# Mutating a minibinder against an archaeal RNase III domain protein

The target is an RNase III domain-containing protein from a Candidatus Bathyarchaeota archaeon.

Target sequence: MSKPNRGAREDGGRLDEKRLLSILLDKELAKFGDSLLNFSYSLALTKRKGKPTGNNVNNKVLSAAAKNAGIRRMLPSRMDRGDIADSVEALIGYAWLNRKVTLDELSSTLEDRIEEPVEAIERLIKIVLKRLRK

Starting minibinder sequence: DDDDSSDGLKKLEKLAKKMEKALATMFPKPEEALEKAIEEGKSKEEIEEAEKKLKKEERKAVRILRKFGKKLNKLLSQ

Computed backbone of the complex, before any changes:
Amino acid sequence: MSKPNRGAREDGGRLDEKRLLSILLDKELAKFGDSLLNFSYSLALTKRKGKPTGNNVNNKVLSAAAKNAGIRRMLPSRMDRGDIADSVEALIGYAWLNRKVTLDELSSTLEDRIEEPVEAIERLIKIVLKRLRK
Amino acid sequence: DDDDSSDGLKKLEKLAKKMEKALATMFPKPEEALEKAIEEGKSKEEIEEAEKKLKKEERKAVRILRKFGKKLNKLLSQ
Repeated sequence: MSKPNRGAREDGGRLDEKRLLSILLDKELAKFGDSLLNFSYSLALTKRKGKPTGNNVNNKVLSAAAKNAGIRRMLPSRMDRGDIADSVEALIGYAWLNRKVTLDELSSTLEDRIEEPVEAIERLIKIVLKRLRK
Repeated sequence: DDDDSSDGLKKLEKLAKKMEKALATMFPKPEEALEKAIEEGKSKEEIEEAEKKLKKEERKAVRILRKFGKKLNKLLSQ
């Protein structure tokens, strides 16, 4: 072995902080993640109610979950609630696109805590961050 | 149109599967290509081109998901 694999544990398949920040600030990923989350939430609501039921995941829920999961401290200090919510949507959209989370996982996690959407989104963020760091 | 609650859920699940199928062939290839270029020490130009391709595929995915979002909204309003 001509060289020690000194970076393998730290960056073996994980995102570096610079790439993660660029994802969190990506508005196209946020648009994708917004649609994906609303789809997943509507699916969860429909399963629990037994009839077609939709809702959006609002910015207050998303930003509270970001704070609880530790994403807020990764972001620029002057971002407003909507920008913070966009960062959560971008993260989840990215994770889905890159097979770090499935639609079924998104929907079932939201369904399991349908009455506690902040907690549900917080759990999704933590799952995604763990999988992206590996 | 028979809109009992079981039928509505089945329609939504079918739509979700169609969405996943439409998007499944697009990713993670562009992200893997970028990661591979970085790991192999490719030139700055080659890495920038891989990033450009990744962004192009992200924009396509947004367009596709918006189309499914419109279909979702129709089902939810019935």

Every structure and binding effect described here is a computed prediction, and nothing has been measured.

1. Q: What happens with Val62 to Ile, in the binder's third helix? A: The mutation is predicted to weaken binding. Val62 rests against the target's Lys31 and Phe32, whereas the isoleucine variant cannot be placed on the target with confidence. Isoleucine is only one carbon larger, so space here may be tight. The starting design stays.

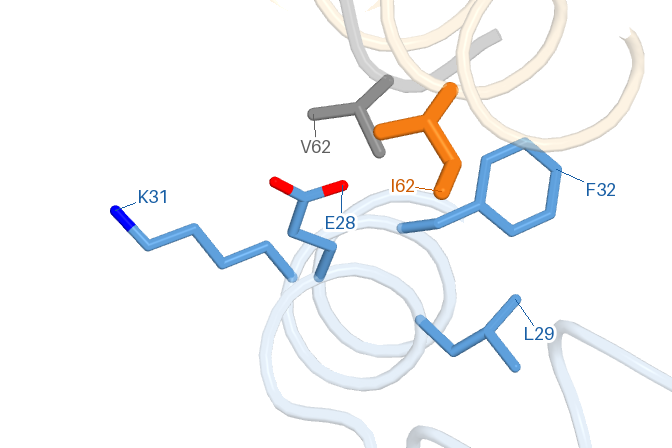
Val62 to Ile, with the old side chain in gray, the new one in orange, and target residues Glu28, Leu29, Lys31 and Phe32 in blue. The close-ups each come from a single predicted structure, whose polar contacts are dashed; the text counts only contacts that most of the models share.

2. Q: How does Glu20 to Lys, in the binder's first helix, fare? A: It comes out behind in the prediction and is dropped. Glu20 lies against the target's Trp96 and Leu103, and with lysine no reliable bound arrangement emerges. The charge reversal may be responsible, but there are no new contacts to show how.

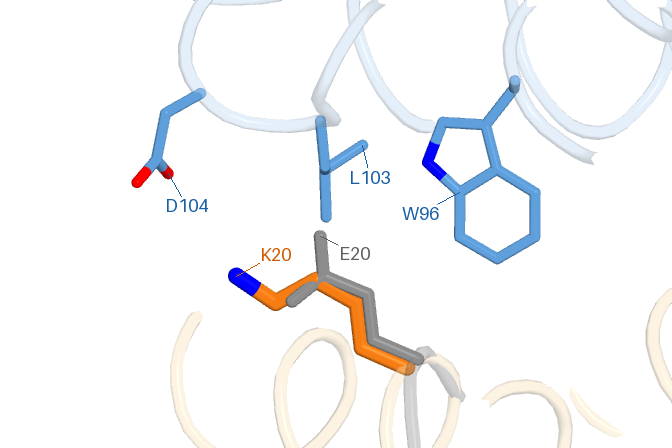
Glu20 to Lys, beside target residues Trp96, Leu103 and Asp104.

3. Q: What does Glu58 to Leu do in the binder's third helix? A: It is predicted to strengthen binding greatly. Glu58 touches the target's Leu29 but holds its negative charge near the target's Asp26, which is also negative. Leucine nestles among target residues Glu28, Leu29, Phe32 and Leu97, so it probably both relieves repulsion and fills a largely hydrophobic patch. The binder's loop adjusts too: its Phe27 meets target Trp96 and its Pro30 meets target Asn98 and Arg99, while its Glu31 gives up contacts that include a salt bridge to target Arg19. Leu58 is carried forward.

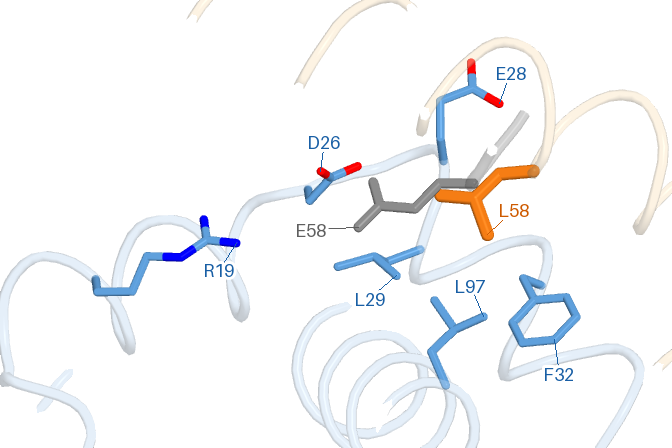
Glu58 to Leu, with target residues including Asp26, Glu28, Leu29, Phe32 and Leu97.

4. Q: What about Phe68 to Tyr, further along that helix? A: This variant falls far behind in the prediction, so Phe68 stays. Either ring only grazes the target's Phe39, and the local contacts do not explain why an added hydroxyl costs so much. The effect may be indirect, since the binder's Phe27 loses its contact with target Trp96 and its backbone hydrogen bond to target Arg99.

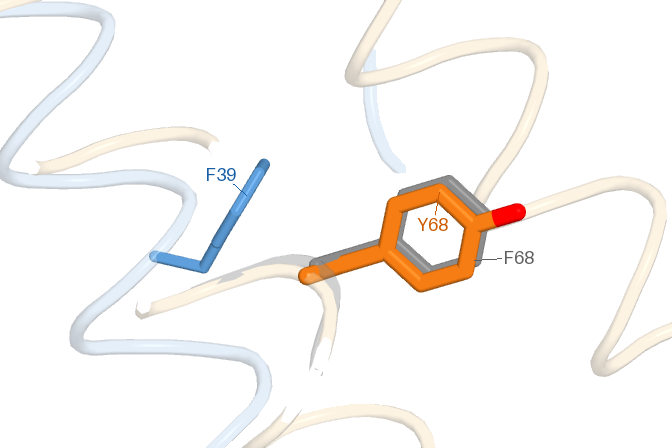
Phe68 to Tyr near target Phe39, with the old binder superimposed on the new pose.

5. Q: How does Lys55 to His, also in the binder's third helix, turn out? A: It comes out ahead in the prediction. In the best design so far, Lys55 leans on the target's Glu28. Histidine keeps that contact and also sits against the target's Asp26, forming a hydrogen bond with it. A compact polar ring seems to suit this acidic patch, even though the binder's Glu51 now lies near the like charge of Asp26. His55 is kept.

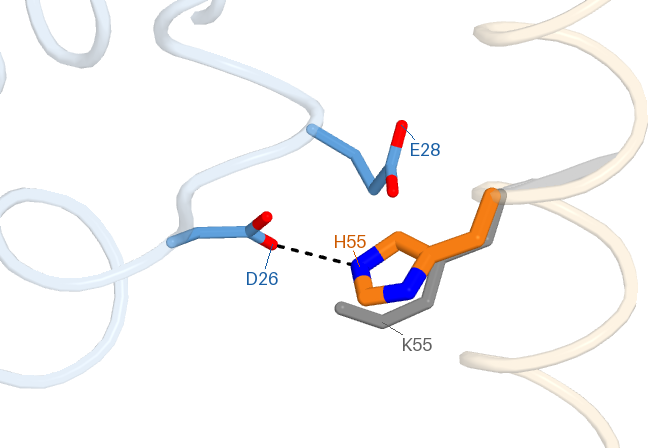
Lys55 to His, beside target residues Asp26 and Glu28.

6. Q: What follows from Glu31 to Asn, in the binder's loop? A: Predicted binding is essentially unchanged, and Glu31 stays. Both residues form a hydrogen bond from their backbone to that of the target's Leu97. Such a bond needs no particular side chain, which probably explains the tolerance.

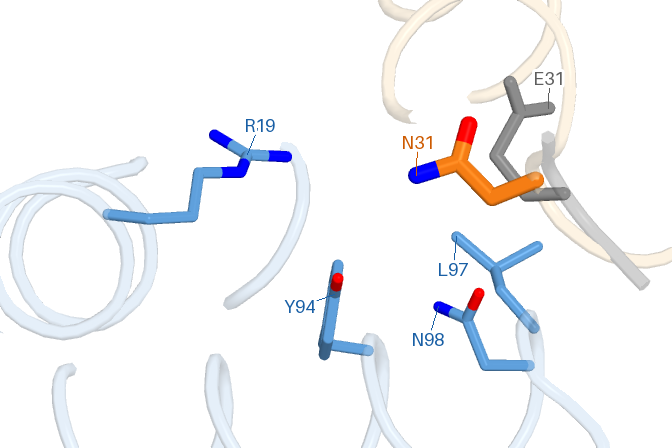
Glu31 to Asn, with target residues Arg19, Tyr94, Leu97 and Asn98.

7. Q: What does His55 to Arg do to the binder? A: The prediction is for weaker binding. Arginine makes a salt bridge with the target's Asp26 but lacks histidine's close fit against Asp26 and Glu28. The binder's Arg59 also loses its salt bridge to target Glu28. The new charge pair apparently does not repay those losses, and His55 remains.

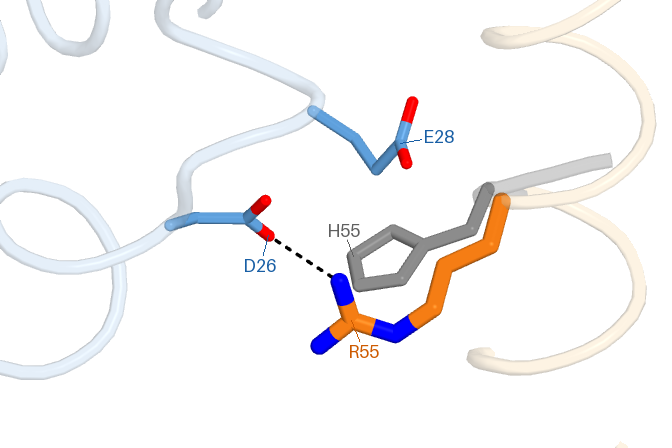
His55 to Arg, beside target residues Asp26 and Glu28.

8. Q: What if Pro28 to Phe, in the binder's loop, is combined with Leu58 to Glu? A: The pair is predicted to weaken binding sharply and is discarded. Beforehand, Pro28 only brushes the target's Arg99, while Leu58 fills the patch around target Leu29, Phe32 and Leu97. Afterwards, the complex cannot be modelled with confidence. Trial 3 makes the returning glutamate a suspect, but losing a rigid proline could also matter.

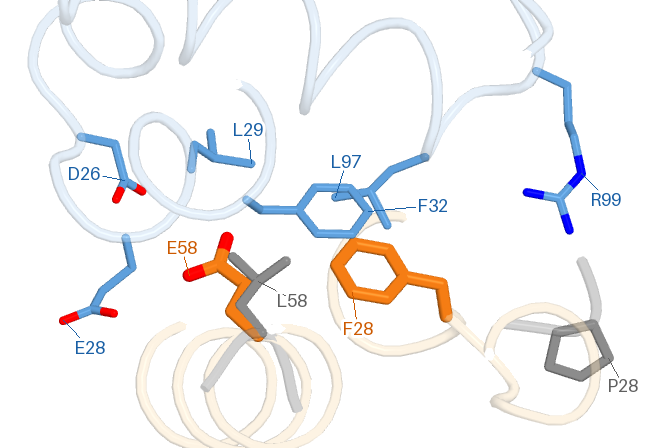
Leu58 to Glu and Pro28 to Phe, overlaid on the earlier design's pose, with target residues including Asp26, Phe32, Leu97 and Arg99.

9. Q: How does Ile38 to Phe, in the binder's second helix, fare? A: It finishes about level in the prediction. Either side chain lies against the target's Arg19, and in the variant the binder's Leu34 touches that arginine as well. The larger ring and added contact bring no clear benefit, so Ile38 stays.

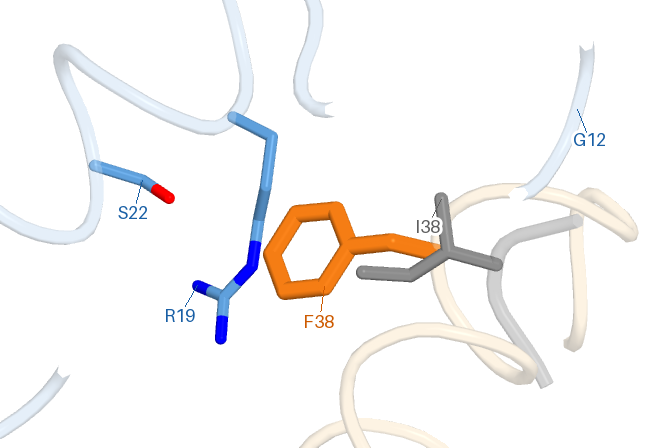
Ile38 to Phe, with target residues Gly12, Arg19 and Ser22.

10. Q: What happens with His55 to Asn in the binder? A: It comes out behind in the prediction, leaving His55 in place. Asparagine still touches the target's Glu28 but no longer reaches Asp26. Farther away, binder Leu15 and Ala16 lose target Phe39, and binder Leu23 loses target Phe32. Of the residues tried at position 55, only histidine engages Asp26 and Glu28 together, which may be its advantage.

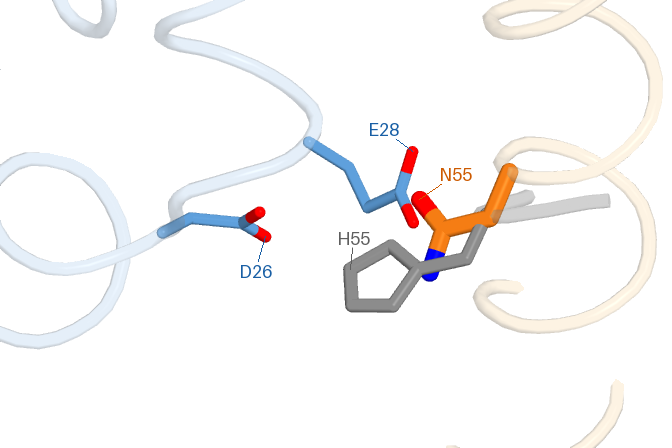
His55 to Asn, beside target residues Asp26 and Glu28.

11. Q: What about Leu23 to Asn, in the binder's first helix? A: Binding is predicted to weaken greatly. Leu23 sits against the aromatic rings of the target's Phe32 and Trp96. Asparagine stays beside Trp96 and gains hydrogen bonds involving backbone atoms, but lets go of Phe32. The binder's Glu35 also loses its bonds to target Arg19 and Tyr94. New polar bonds seem a poor substitute for a hydrophobic side chain here, and Leu23 is retained.

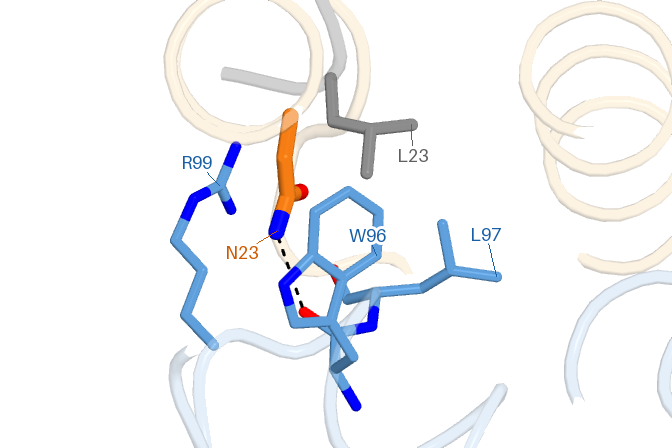
Leu23 to Asn near target Trp96, Leu97 and Arg99, with the old binder superimposed on the new pose.

12. Q: What does Pro30 to Trp do in the binder's loop? A: It trails the best design so far in the prediction and is dropped. Proline fits against the target's Asn98 and Arg99, whereas tryptophan contacts the target's Leu97 instead. Proline's small, rigid ring may be better at holding the two proteins' loops together.

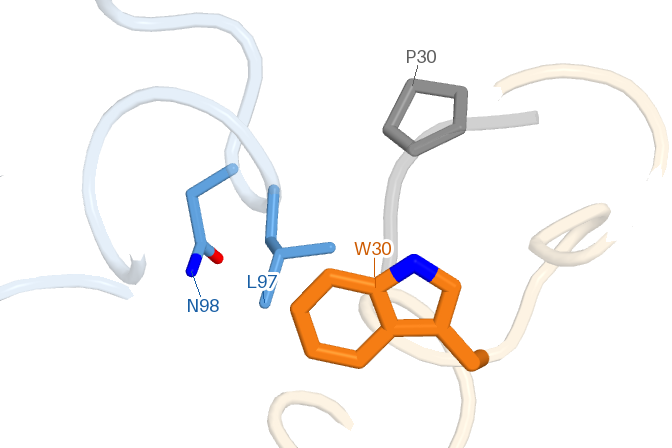
Pro30 to Trp near target Leu97 and Asn98, with the old binder superimposed on the new pose.

13. Q: How does Arg66 to Lys, in the binder's third helix, turn out? A: The prediction hardly moves. Neither residue keeps a consistent contact with the target, and both are positively charged, so the interface probably sees little difference. Arg66 stays.

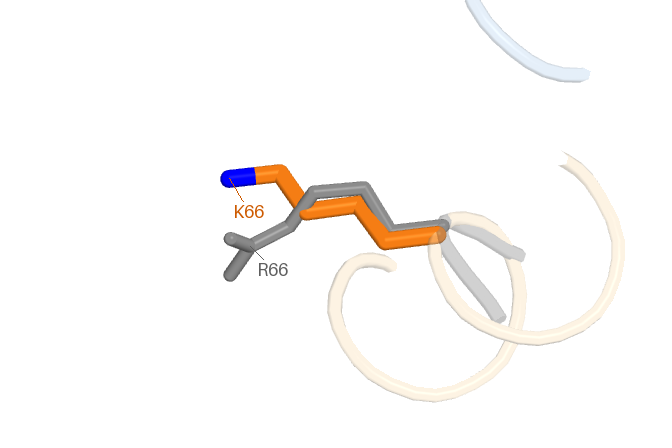
Arg66 to Lys, with no target residue near enough to draw.

14. Q: What if Leu12 to Phe and Ala24 to Glu are made together in the binder's first helix? A: The pair is predicted to strengthen binding. Leu12 touches the target's Leu43 and Thr46, and the broader phenylalanine keeps both while reaching Phe39 and Ser42 on the same target helix. Ala24 only skims the target's Trp96, whereas the longer glutamate rests against it. The binder's Leu75 also picks up target Pro52. Fuller coverage of the surface plausibly explains the gain, though neither mutation can be credited alone. Both are carried forward.

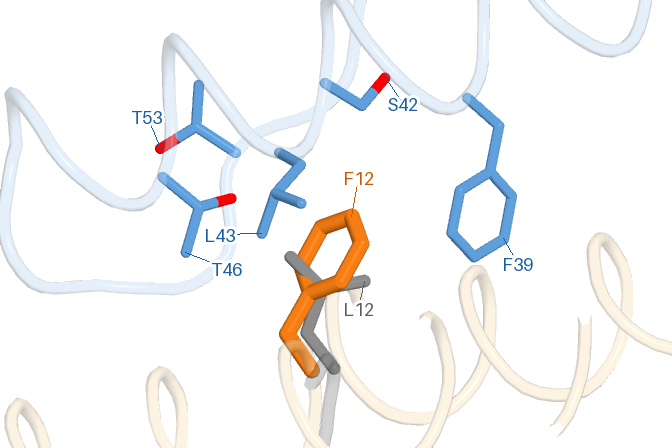
Leu12 to Phe, with target residues Phe39, Ser42, Leu43, Thr46 and Thr53.

15. Q: What follows from Asn73 to Leu, late in the binder's third helix? A: Predicted binding stays about the same. Neither side chain has a lasting contact with the target, so the added hydrophobic surface apparently finds nothing there to cover. Asn73 remains.

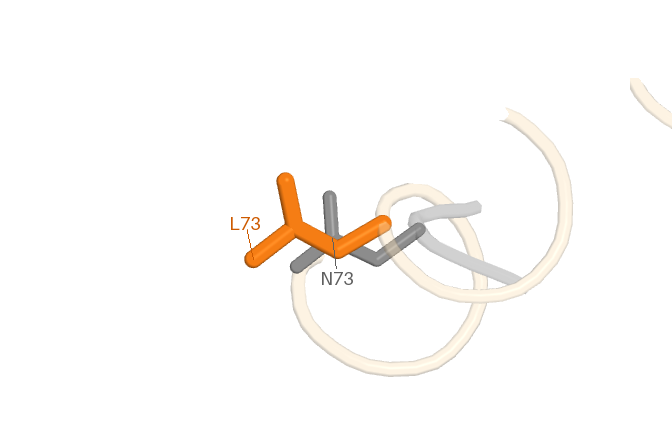
Asn73 to Leu, with no target residue within drawing range.

16. Q: How does Ser5 to Glu, near the binder's N-terminus, fare? A: It roughly ties with the best design so far in the prediction and is not kept. Serine makes only glancing contact with the target's Gly50 and Lys51, and glutamate finds no stable partner. There seems to be little to lose at this edge.

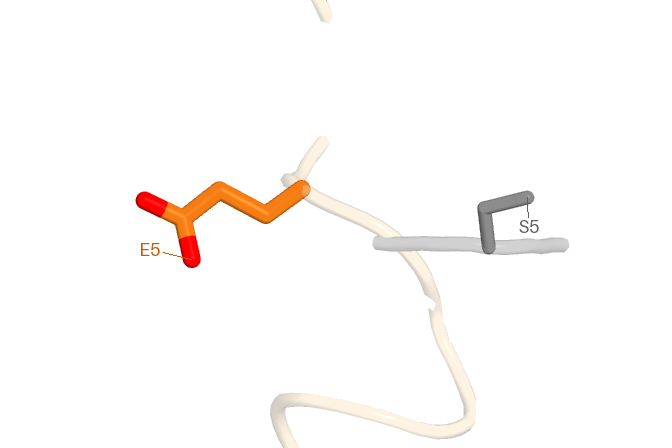
Ser5 to Glu, with the old binder superimposed on the new pose and no target residue near enough to draw.

17. Q: What if Leu9 to Glu and Glu20 to Leu are made together in the binder's first helix? A: The variant comes out far behind in the prediction and is discarded. Leu9 lies along the target's Thr46 and Lys47, while glutamate there touches target Gly50 instead. Glu20 forms hydrogen bonds with the target's Trp96 and the backbone of its Leu103. A leucine side chain cannot make these and merely rests on Leu103. The binder's Phe27 also loses its backbone bond to target Arg99. Either mutation, or both, could be responsible.

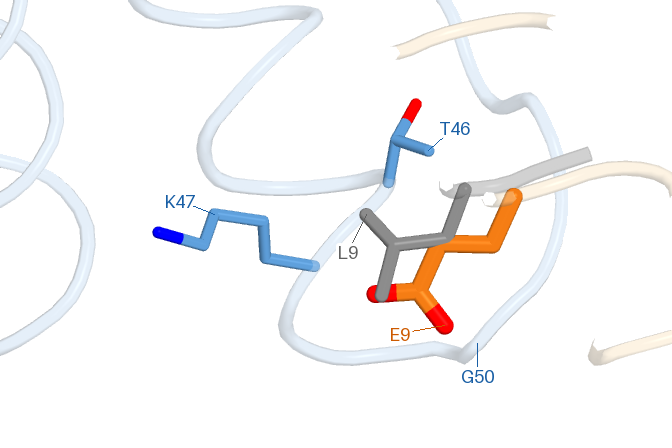
Leu9 to Glu, with target residues Thr46, Lys47 and Gly50.

18. Q: What does Glu13 to Arg do in the binder's first helix? A: It is predicted to weaken binding, so Glu13 stays. Glutamate makes only light contact with the target's Leu43 and Lys47, but arginine brings a positive charge close to that lysine, and repulsion is a likely cost. In the binder's loop, Phe27 loses its backbone bond to target Arg99, and Pro30 parts from target Asn98 and Arg99.

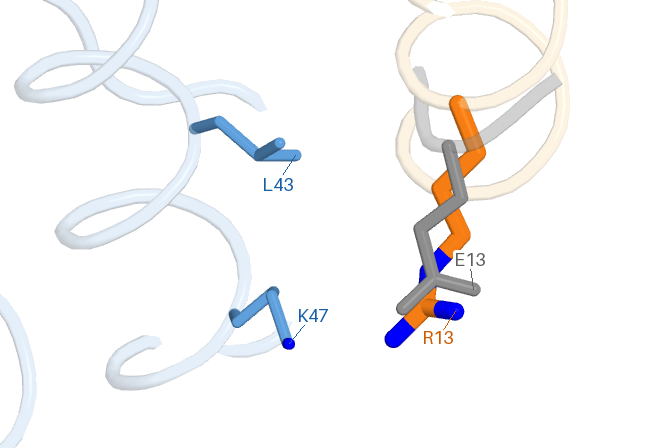
Glu13 to Arg, beside target residues Leu43 and Lys47.

The best design overall carries Leu12 to Phe, Ala24 to Glu, Lys55 to His and Glu58 to Leu. It comes out far ahead of the starting design in the prediction, and its interface is modelled with confidence.

Final sequence: DDDDSSDGLKKFEKLAKKMEKALETMFPKPEEALEKAIEEGKSKEEIEEAEKKLHKELRKAVRILRKFGKKLNKLLSQ

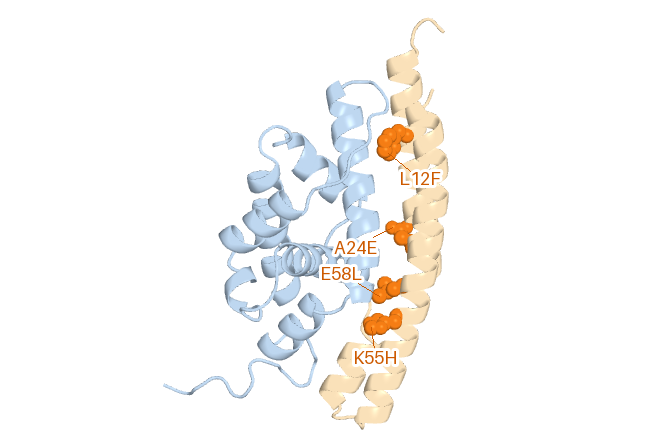
The whole final complex, with the target in pale blue, the binder in pale orange and the side chains that differ from the start as orange spheres.

So what does this target want from a binder? The predictions favor hydrophobic side chains over its nonpolar surface. The clearest cases are binder Leu58, against target Leu29, Phe32 and Leu97, and binder Leu23, against target Phe32 and Trp96. Binder Leu9 and Phe12 extend that cover along the target helix from Phe39 to Lys47, although both positions are changed only in paired mutations.

Around that core, the predictions favor well-fitted polar groups: histidine at binder position 55 for target Asp26 and Glu28, and glutamate at position 20 for target Trp96 and Leu103. They also favor keeping the binder's Phe27 and Pro30 seated on the target stretch from Trp96 to Arg99, a grip that loosens in several weaker-predicted variants. The substitutions tried at binder positions 5, 31, 38, 66 and 73 make little difference.

The predictions argue against like charges facing the target, as with binder Glu58 near target Asp26 or binder Arg13 near target Lys47. They also disfavor asparagine at binder position 23, lysine at 20 and tryptophan at 30, and even the small additions of isoleucine at 62 and tyrosine at 68.